# Fitting a minibinder to a TetR family regulator

Target, a TetR family transcriptional regulator from Salinicoccus: MRKKEELLLMAAEIIQNEGIQALSMDYLAQKADITKGGVLYHFESKGNLLLKMNQMVIDNFDEKVEKHQKDMTGNYQFTRAYALATLDYLNQDQQSFLPAVFIASYADKDSLDLWQHFSGQWNDAFLADTGDRAKIMKLRLLADGIWFHVLYYRDDVNKREIEKVIHEECRILSEEGS

Starting binder, 77 residues: SFDSVIRRLAEIAAFYLEMGNKRASLAYLHYAIFLLMGAPASDETFDLVEDVLDRFDPDNEDAQALKKALRRVRENR

Computed backbone of the complex, before any changes:
Amino acid sequence: MRKKEELLLMAAEIIQNEGIQALSMDYLAQKADITKGGVLYHFESKGNLLLKMNQMVIDNFDEKVEKHQKDMTGNYQFTRAYALATLDYLNQDQQSFLPAVFIASYADKDSLDLWQHFSGQWNDAFLADTGDRAKIMKLRLLADGIWFHVLYYRDDVNKREIEKVIHEECRILSEEGS
Amino acid sequence: SFDSVIRRLAEIAAFYLEMGNKRASLAYLHYAIFLLMGAPASDETFDLVEDVLDRFDPDNEDAQALKKALRRVRENR
Repeated sequence: MRKKEELLLMAAEIIQNEGIQALSMDYLAQKADITKGGVLYHFESKGNLLLKMNQMVIDNFDEKVEKHQKDMTGNYQFTRAYALATLDYLNQDQQSFLPAVFIASYADKDSLDLWQHFSGQWNDAFLADTGDRAKIMKLRLLADGIWFHVLYYRDDVNKREIEKVIHEECRILSEEGS
Repeated sequence: SFDSVIRRLAEIAAFYLEMGNKRASLAYLHYAIFLLMGAPASDETFDLVEDVLDRFDPDNEDAQALKKALRRVRENR
């Protein structure tokens, strides 16, 4: 793991466990056992750090979407890949950091603007996807809802039932387009 | 359009707030704002979501953060 990524994950852990106000360049340096200058070498400011965290989450999510979509056939390809990429985050060892980083983006306008930009791109991809519009909206809403369910109900999330629902819907949609 | 879905989410959030379940209310409001980031919606839909957020105590930090996000999303249209 690169040093920059290690600092980002550590910062996300601080936000998750102690809240956004606990995160500072000094505190991150202390937790990482390096100088403040060592942190500032990688990140210009707290805002830049938050922006890079959110870019990392978005890039990882888009990589998962691309990975799933690569071998898909039939209708609903982007929509199914999006839903499966969301499940990959649910099952990630580090998924507890991602909701905390997402919440923290409301404290930083550049991070919010980043999420809005990519949400627009995903909307365009949903619109370009093939299949019934209502069914595309249904699976999109289910996938997006997982993020907020995990965010607000973390320890009460029934991951197996969520997986069953998403996999069943994806299977049904894959067969419709033939 | 997402307008009808987002309005329904705001109604559900208002219901949970009236029942005293602030966590569930905020979850639906956050979800509504995320949908507003990705798709066009009417000014009426933005107003409805903000009206529910305005019902929270002024010192509720999560509600205030969501209000700021909603206004920023609206500005970026």

The site is mostly helical. It mixes aromatic target residues, including Tyr106, Trp115, Phe148 and Tyr152, with aliphatic ones such as Leu141 and polar ones such as Gln116 and Asp144. The binder meets it mainly through helices 2 and 4.

All structures and binding effects here are model predictions, not experimental findings. Each mutant is compared with the template, the best design so far. Residues numbered above 77 belong to the target, and the rest to the binder unless stated otherwise.

## 1. F2M, L26E, A65L, A69R

Problem: Is this mutant worse at binding than the template?

Solution: Yes, it is predicted to be worse. Leu65 packs against Tyr106 and Arg69 hydrogen-bonds to the Phe102 backbone. However, position 69 leaves Leu112, Glu26 only grazes Tyr152, and Arg72 loses its salt bridge to Asp113. The losses may outweigh the gains.

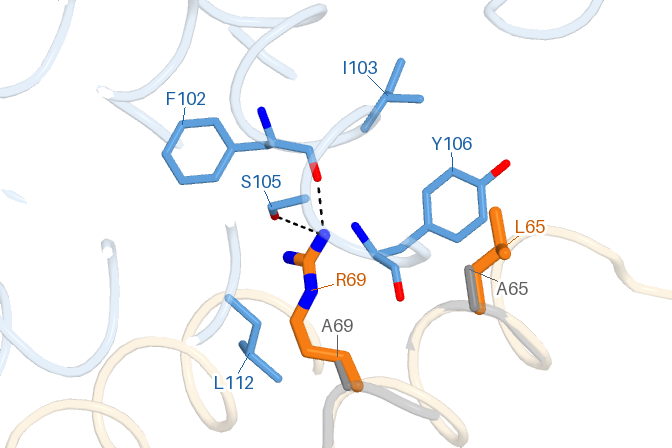
A69R and A65L near Phe102, Tyr106 and Leu112, with old side chains gray, new ones orange and target residues blue. Each close-up shows one of several predicted models, with close polar atoms joined by dashes; the text follows the consensus of the predictions, so the two can differ.

## 2. Y31Q

Problem: Is binding better after Y31Q, or not?

Solution: Better, yes, as modelled. In helix 2, glutamine keeps tyrosine's hydrogen bond to the Leu141 backbone and its packing against Asp144 and Phe148, giving up Gly145. Elsewhere, Arg23 gains a salt bridge to Asp156. A slimmer polar side chain may let the helix settle more comfortably. This mutant becomes the template.

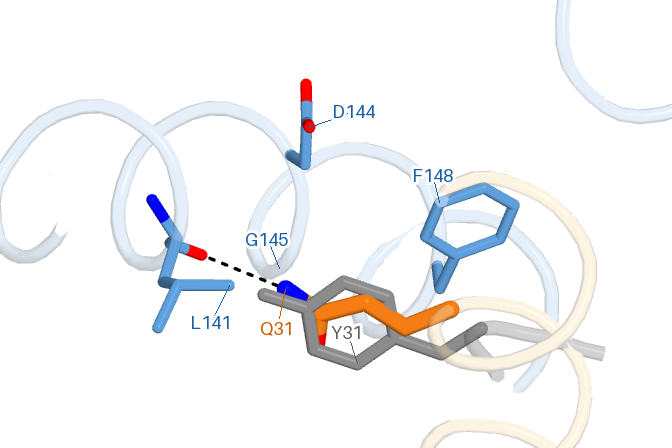
Y31Q beside Leu141, Asp144, Gly145 and Phe148.

## 3. L26R, A39E, D62M

Problem: By your best estimate, do these substitutions strengthen, weaken or preserve binding?

Solution: They weaken it, by this estimate. Arg26 and Met62 touch Tyr152 as their predecessors do, and Glu39 in the loop adds a hydrogen bond to Asn123, which Phe2 leaves. These contacts do not clearly explain the decline.

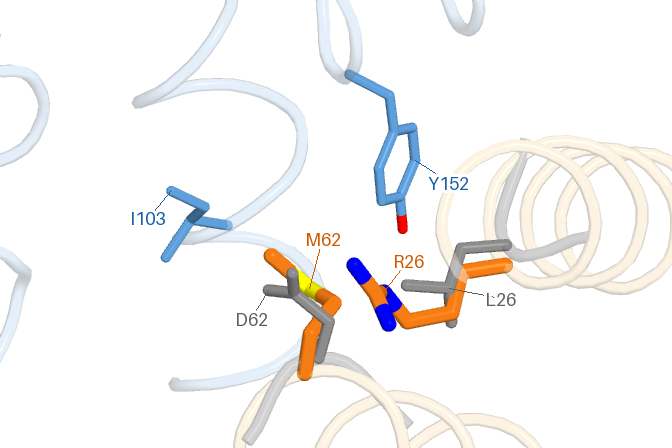
D62M and L26R with Ile103 and Tyr152.

## 4. F2A

Problem: Does F2A weaken or strengthen the binder's grip?

Solution: Neither, the predicted grip is essentially unchanged. Removing the ring from helix 1 gives up its packing against Asn123, Met137 and Arg140, while Val5 picks up Met137. The ring seems dispensable, but the template stays.

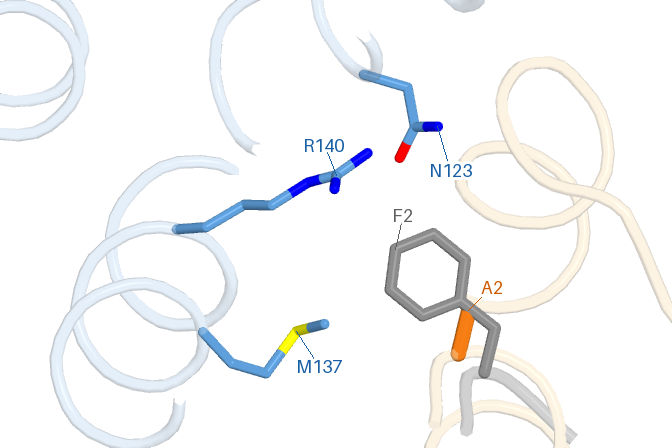
F2A near Asn123, Met137 and Arg140.

## 5. F2Y, R23W, F34N, A69S

Problem: Does this mutant bind worse than the template?

Solution: Yes, far worse in the prediction, with no reliable bound arrangement. In the template, Phe34 nestles among Phe102, Trp115, Trp122 and Phe148, an aromatic pocket that small, polar asparagine would probably fill poorly. Tryptophan also cannot form Arg23's salt bridge, so the cause remains uncertain.

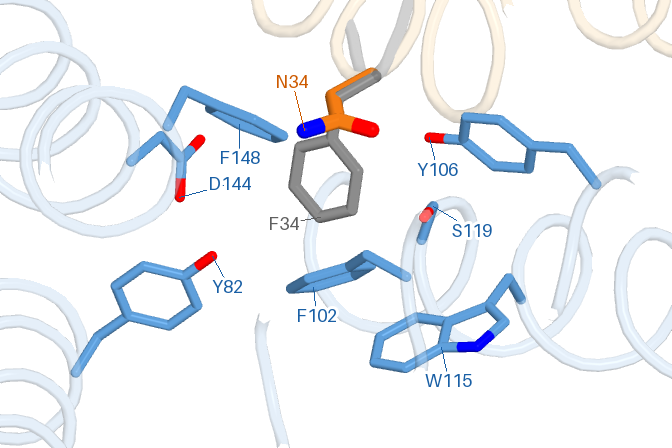
F34N laid onto the template's pose, near Phe102, Trp115 and Phe148.

## 6. F2Q, F34K, A39S, L66G

Problem: Is binding better after these substitutions, or not?

Solution: No, it is computed to be far worse, and the binder's placement is unreliable. Lys34 would bring a charge into the aromatic pocket. Gly66 removes a side chain that rests on Tyr106 and could loosen helix 4. Either might contribute.

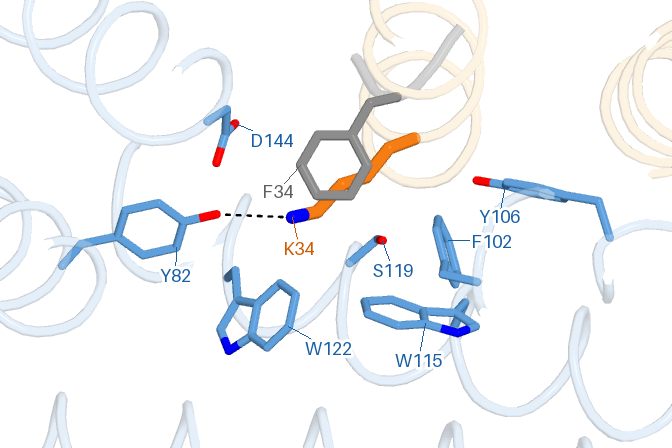
F34K with Phe102, Trp115, Trp122 and Asp144.

## 7. K22E, Q31Y, T45S, D62E

Problem: Would you expect this set to strengthen, weaken or preserve binding?

Solution: It is expected to weaken binding. Tyr31 regains Gly145, Arg23 loses its salt bridge to Asp156, and Glu62 leaves Tyr152. Positions 22 and 45 make no lasting target contact. The result fits a preference for Gln31, though the reversal is not tested alone.

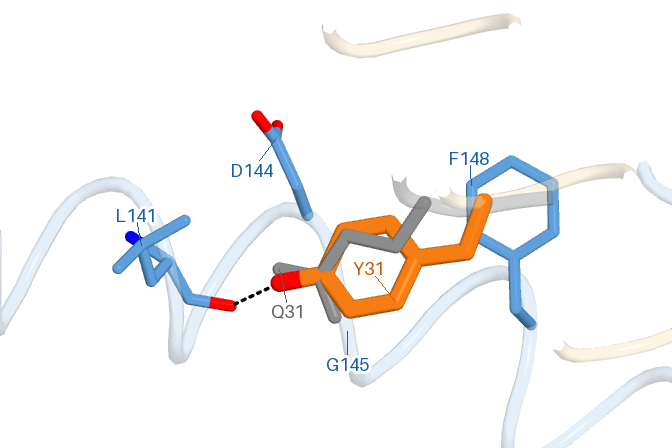
Q31Y beside Leu141, Asp144, Gly145 and Phe148.

## 8. L35F, D62N, A65I

Problem: Could you advise whether these substitutions loosen or tighten the grip?

Solution: They tighten it, in the model. Leu35 only brushes Arg140 and Leu141, whereas phenylalanine packs against both and Met137. In helix 4, Ile65 reaches Tyr106 and Ala107, while Asn62 eases away from Tyr152. Fuller hydrophobic coverage is a plausible reason, although no substitution can be credited alone. All three are carried forward.

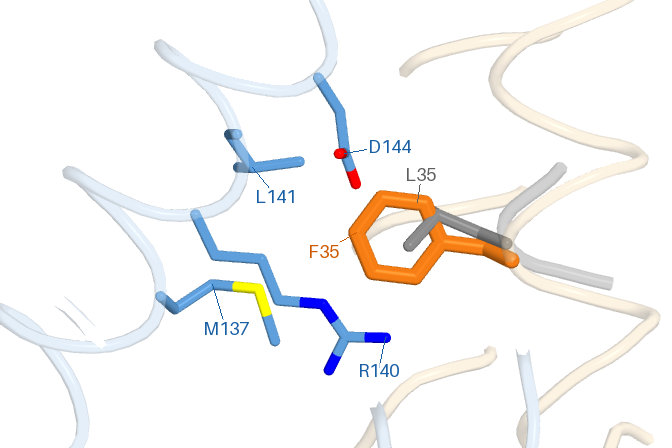
L35F near Met137, Arg140 and Leu141.

## 9. M19A, R23K, A39V

Problem: Is this mutant a worse binder than the template?

Solution: No, it is predicted to be equivalent. Lys23 keeps Tyr153 but loses Tyr152, Val39 makes fuller contact with Asn123, and position 19 stays off the interface. Small effects may cancel, and the template stays.

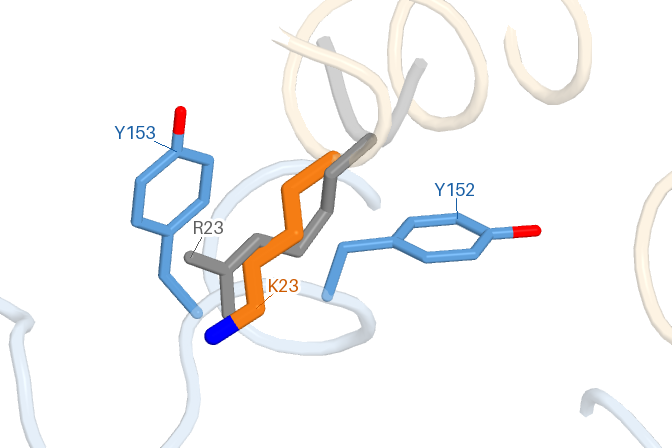
R23K beside Tyr152 and Tyr153.

## 10. N21D

Problem: Does binding improve after N21D, or not?

Solution: It does not; predicted binding is about the same. Both side chains merely skim Tyr153 from a loop, so the added charge probably has little to act on. The substitution is not kept.

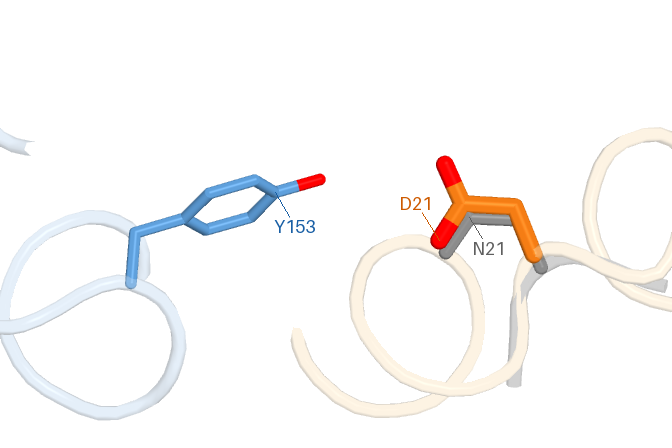
N21D near Tyr153.

## 11. F34P, A39S, E61S

Problem: What is your estimate for this mutant: stronger, weaker or preserved binding?

Solution: Much weaker, by this estimate. Pro34 loses the packing against Trp122, Asp144 and Phe148 and the backbone hydrogen bond to Ser119. Proline also tends to disrupt helices. It is the likeliest cause, since positions 39 and 61 have only faint contacts to begin with.

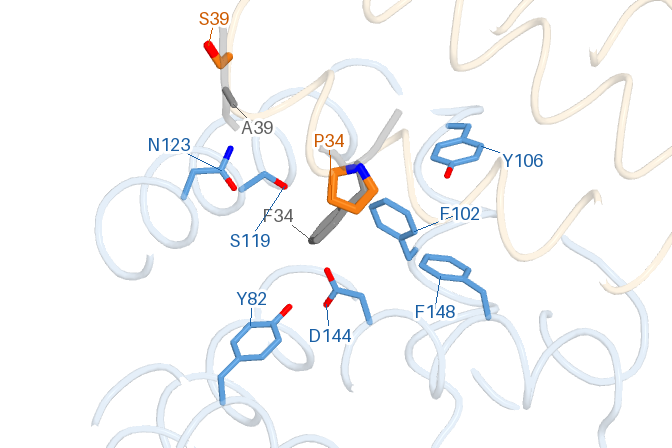
F34P and A39S with Phe102, Ser119, Asn123 and Phe148.

## 12. R23K, A24G, F35Y, A39V

Problem: Do these substitutions weaken or strengthen the grip?

Solution: Neither, the modelled grip is essentially unchanged. Tyr35 keeps Leu141 and trades Met137 and Arg140 for a hydrogen bond to Asp144. The Gly24 backbone bonds to Tyr153, and Val39 meets Asn123. New polar contacts may simply offset lost packing, and the template stays.

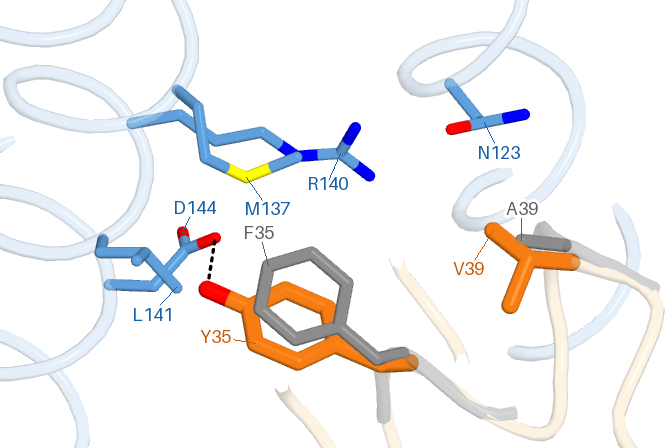
F35Y and A39V near Asn123, Met137, Leu141 and Asp144.

## 13. A27Y, F34L, F35E, G38L

Problem: Is this mutant worse at binding than the template?

Solution: Yes, it is predicted to be far worse. Tyr27 gains His149 and Tyr153, and Leu38 reaches Arg140. But Leu34 loses Trp122, and Glu35 abandons Met137 and Arg140 while sitting near the negatively charged Asp144. Repulsion and a less well filled pocket could both matter.

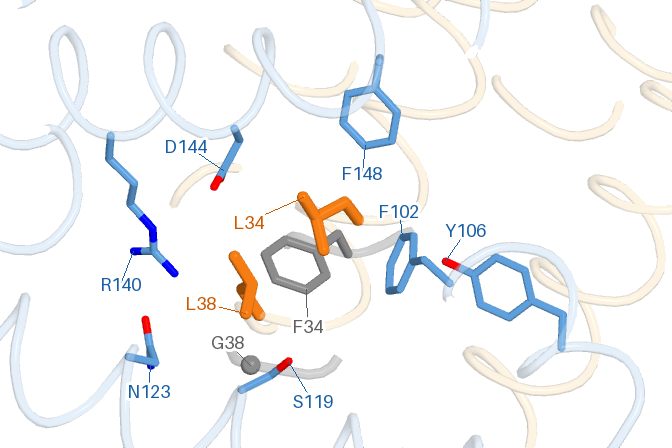
F34L and G38L with Phe102, Ser119, Arg140 and Phe148.

## 14. Q31N, M37Y, I65S, V73H

Problem: Is binding better with this combination, or not?

Solution: No, it is far worse as modelled. The shorter Asn31 loses the hydrogen bond to the Leu141 backbone, Tyr37 loses Tyr106 and Trp115, and Ser65 loses Ala107. His73 bonds to Gln116, but Arg72 and Asn76 both release Asp113. The damage may be cumulative.

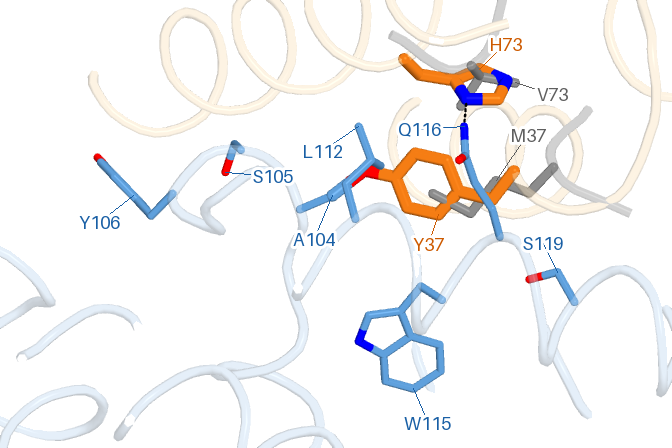
M37Y and V73H near Tyr106, Leu112, Trp115 and Gln116.

## 15. L26S, A27I, I65L

Problem: By your estimate, does this mutant strengthen, weaken or preserve binding?

Solution: It weakens binding, by this estimate. Ser26 and Leu65 keep the same partners, while Ile27 exchanges Phe148 for Tyr153 and Gln31 leaves Asp144. Serine offers Tyr152 less surface than leucine, and branched isoleucine may shift helix 2, but neither is tested alone.

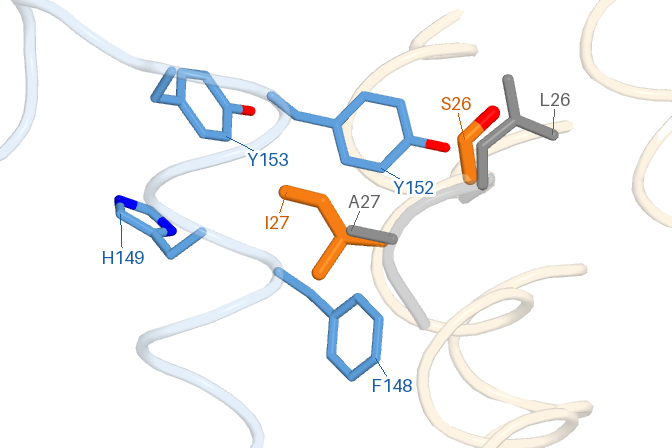
A27I and L26S beside Phe148, Tyr152 and Tyr153.

## 16. M37H

Problem: Could you tell me whether M37H weakens or strengthens the grip?

Solution: It greatly weakens the predicted grip. Met37 spans Tyr106, Leu112, Trp115 and Gln116 from helix 2. Histidine gains Phe102 but loses Tyr106 and Gln116, while His30 also leaves Tyr106 and Phe34 leaves Ser119. A flexible, nonpolar chain seems to suit this space better than a rigid ring, consistent with the Tyr37 mutant.

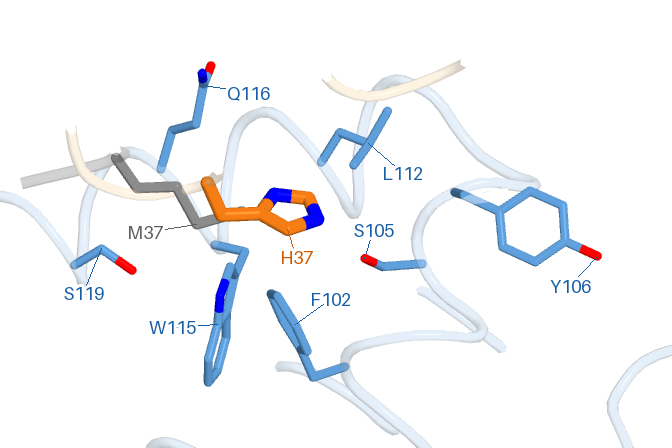
M37H among Phe102, Tyr106, Leu112, Trp115 and Gln116.

## 17. F34M

Problem: Is the F34M mutant worse at binding than the template?

Solution: Yes, it is computed to be worse. Methionine keeps Phe148 and touches Phe102 and Trp115, but loses Ser119, Trp122 and Asp144. Being hydrophobic is apparently not enough: this pocket seems to prefer a broad, flat ring.

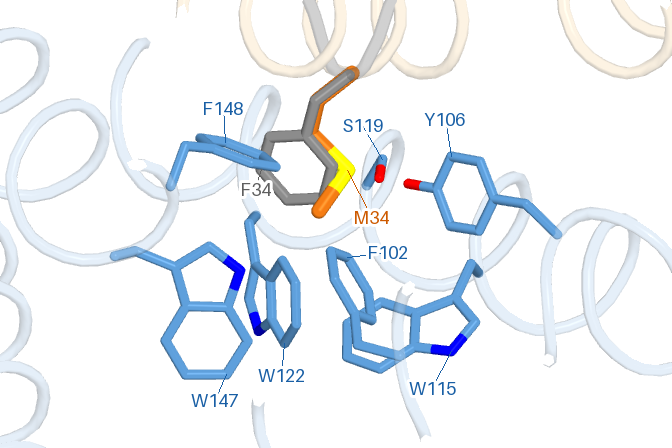
F34M with Phe102, Trp115, Trp122 and Phe148.

## 18. I6V, A27E, L29A, A39V

Problem: Is binding better after these substitutions, or not?

Solution: Better, yes, in the prediction. Glu27 retains alanine's contacts with Phe148 and Tyr152 and adds hydrogen bonds to the side chain and backbone of His149. Val39 packs against Asn123, although Phe34 and Gly38 let go of Ser119. Positions 6 and 29 lie off the interface. Glu27 is a plausible contributor, since earlier Val39 mutants show no gain, but it is not isolated. All four substitutions are kept.

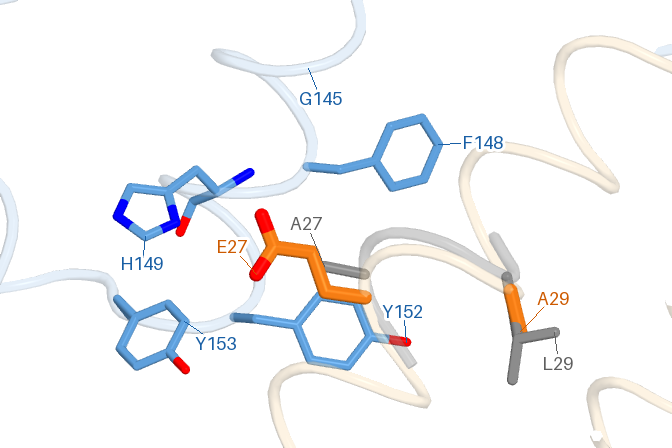
A27E and L29A near Phe148, His149 and Tyr152.

## What this target wants

Mutant 18 is the best design overall, carrying I6V, A27E, L29A, Y31Q, L35F, A39V, D62N and A65I. It has a confidently modelled interface and is predicted to bind far better than the starting design.

Final binder: SFDSVVRRLAEIAAFYLEMGNKRASLEYAHQAIFFLMGVPASDETFDLVEDVLDRFDPDNENAQILKKALRRVRENR

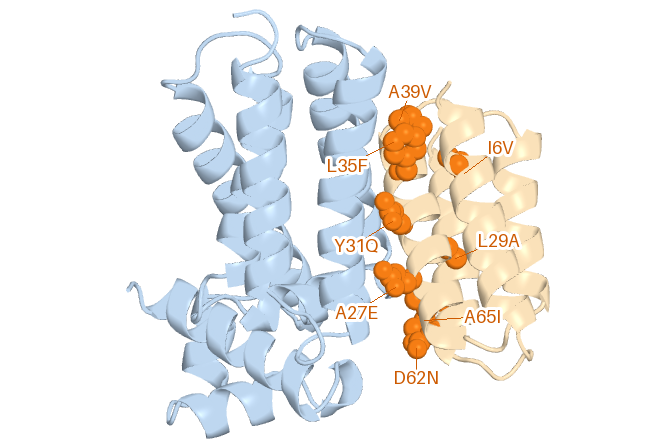
The final complex, with the target pale blue, the binder pale orange and side chains that differ from the start as orange spheres.

The predictions favor a helix 2 built around phenylalanine at 34 in the aromatic pocket, flexible methionine at 37 against Tyr106 and Trp115, and glutamine at 31, slim yet long enough to reach the Leu141 backbone. Single substitutions support each choice.

Combined substitutions suggest an aromatic residue at 35 over Leu141, isoleucine at 65 against Tyr106 and Ala107, and glutamate at 27 to hydrogen-bond with His149. His30, Arg72 and Asn76 supply polar links to Tyr152, Asp113 and Gln116, but are never varied. Positions 2 and 21 look tolerant.

The predictions disfavor replacing Phe34 and putting a ring at 37. Less certainly, they argue against a negative charge at 35 beside Asp144, and against gaining new contacts at the expense of this central packing.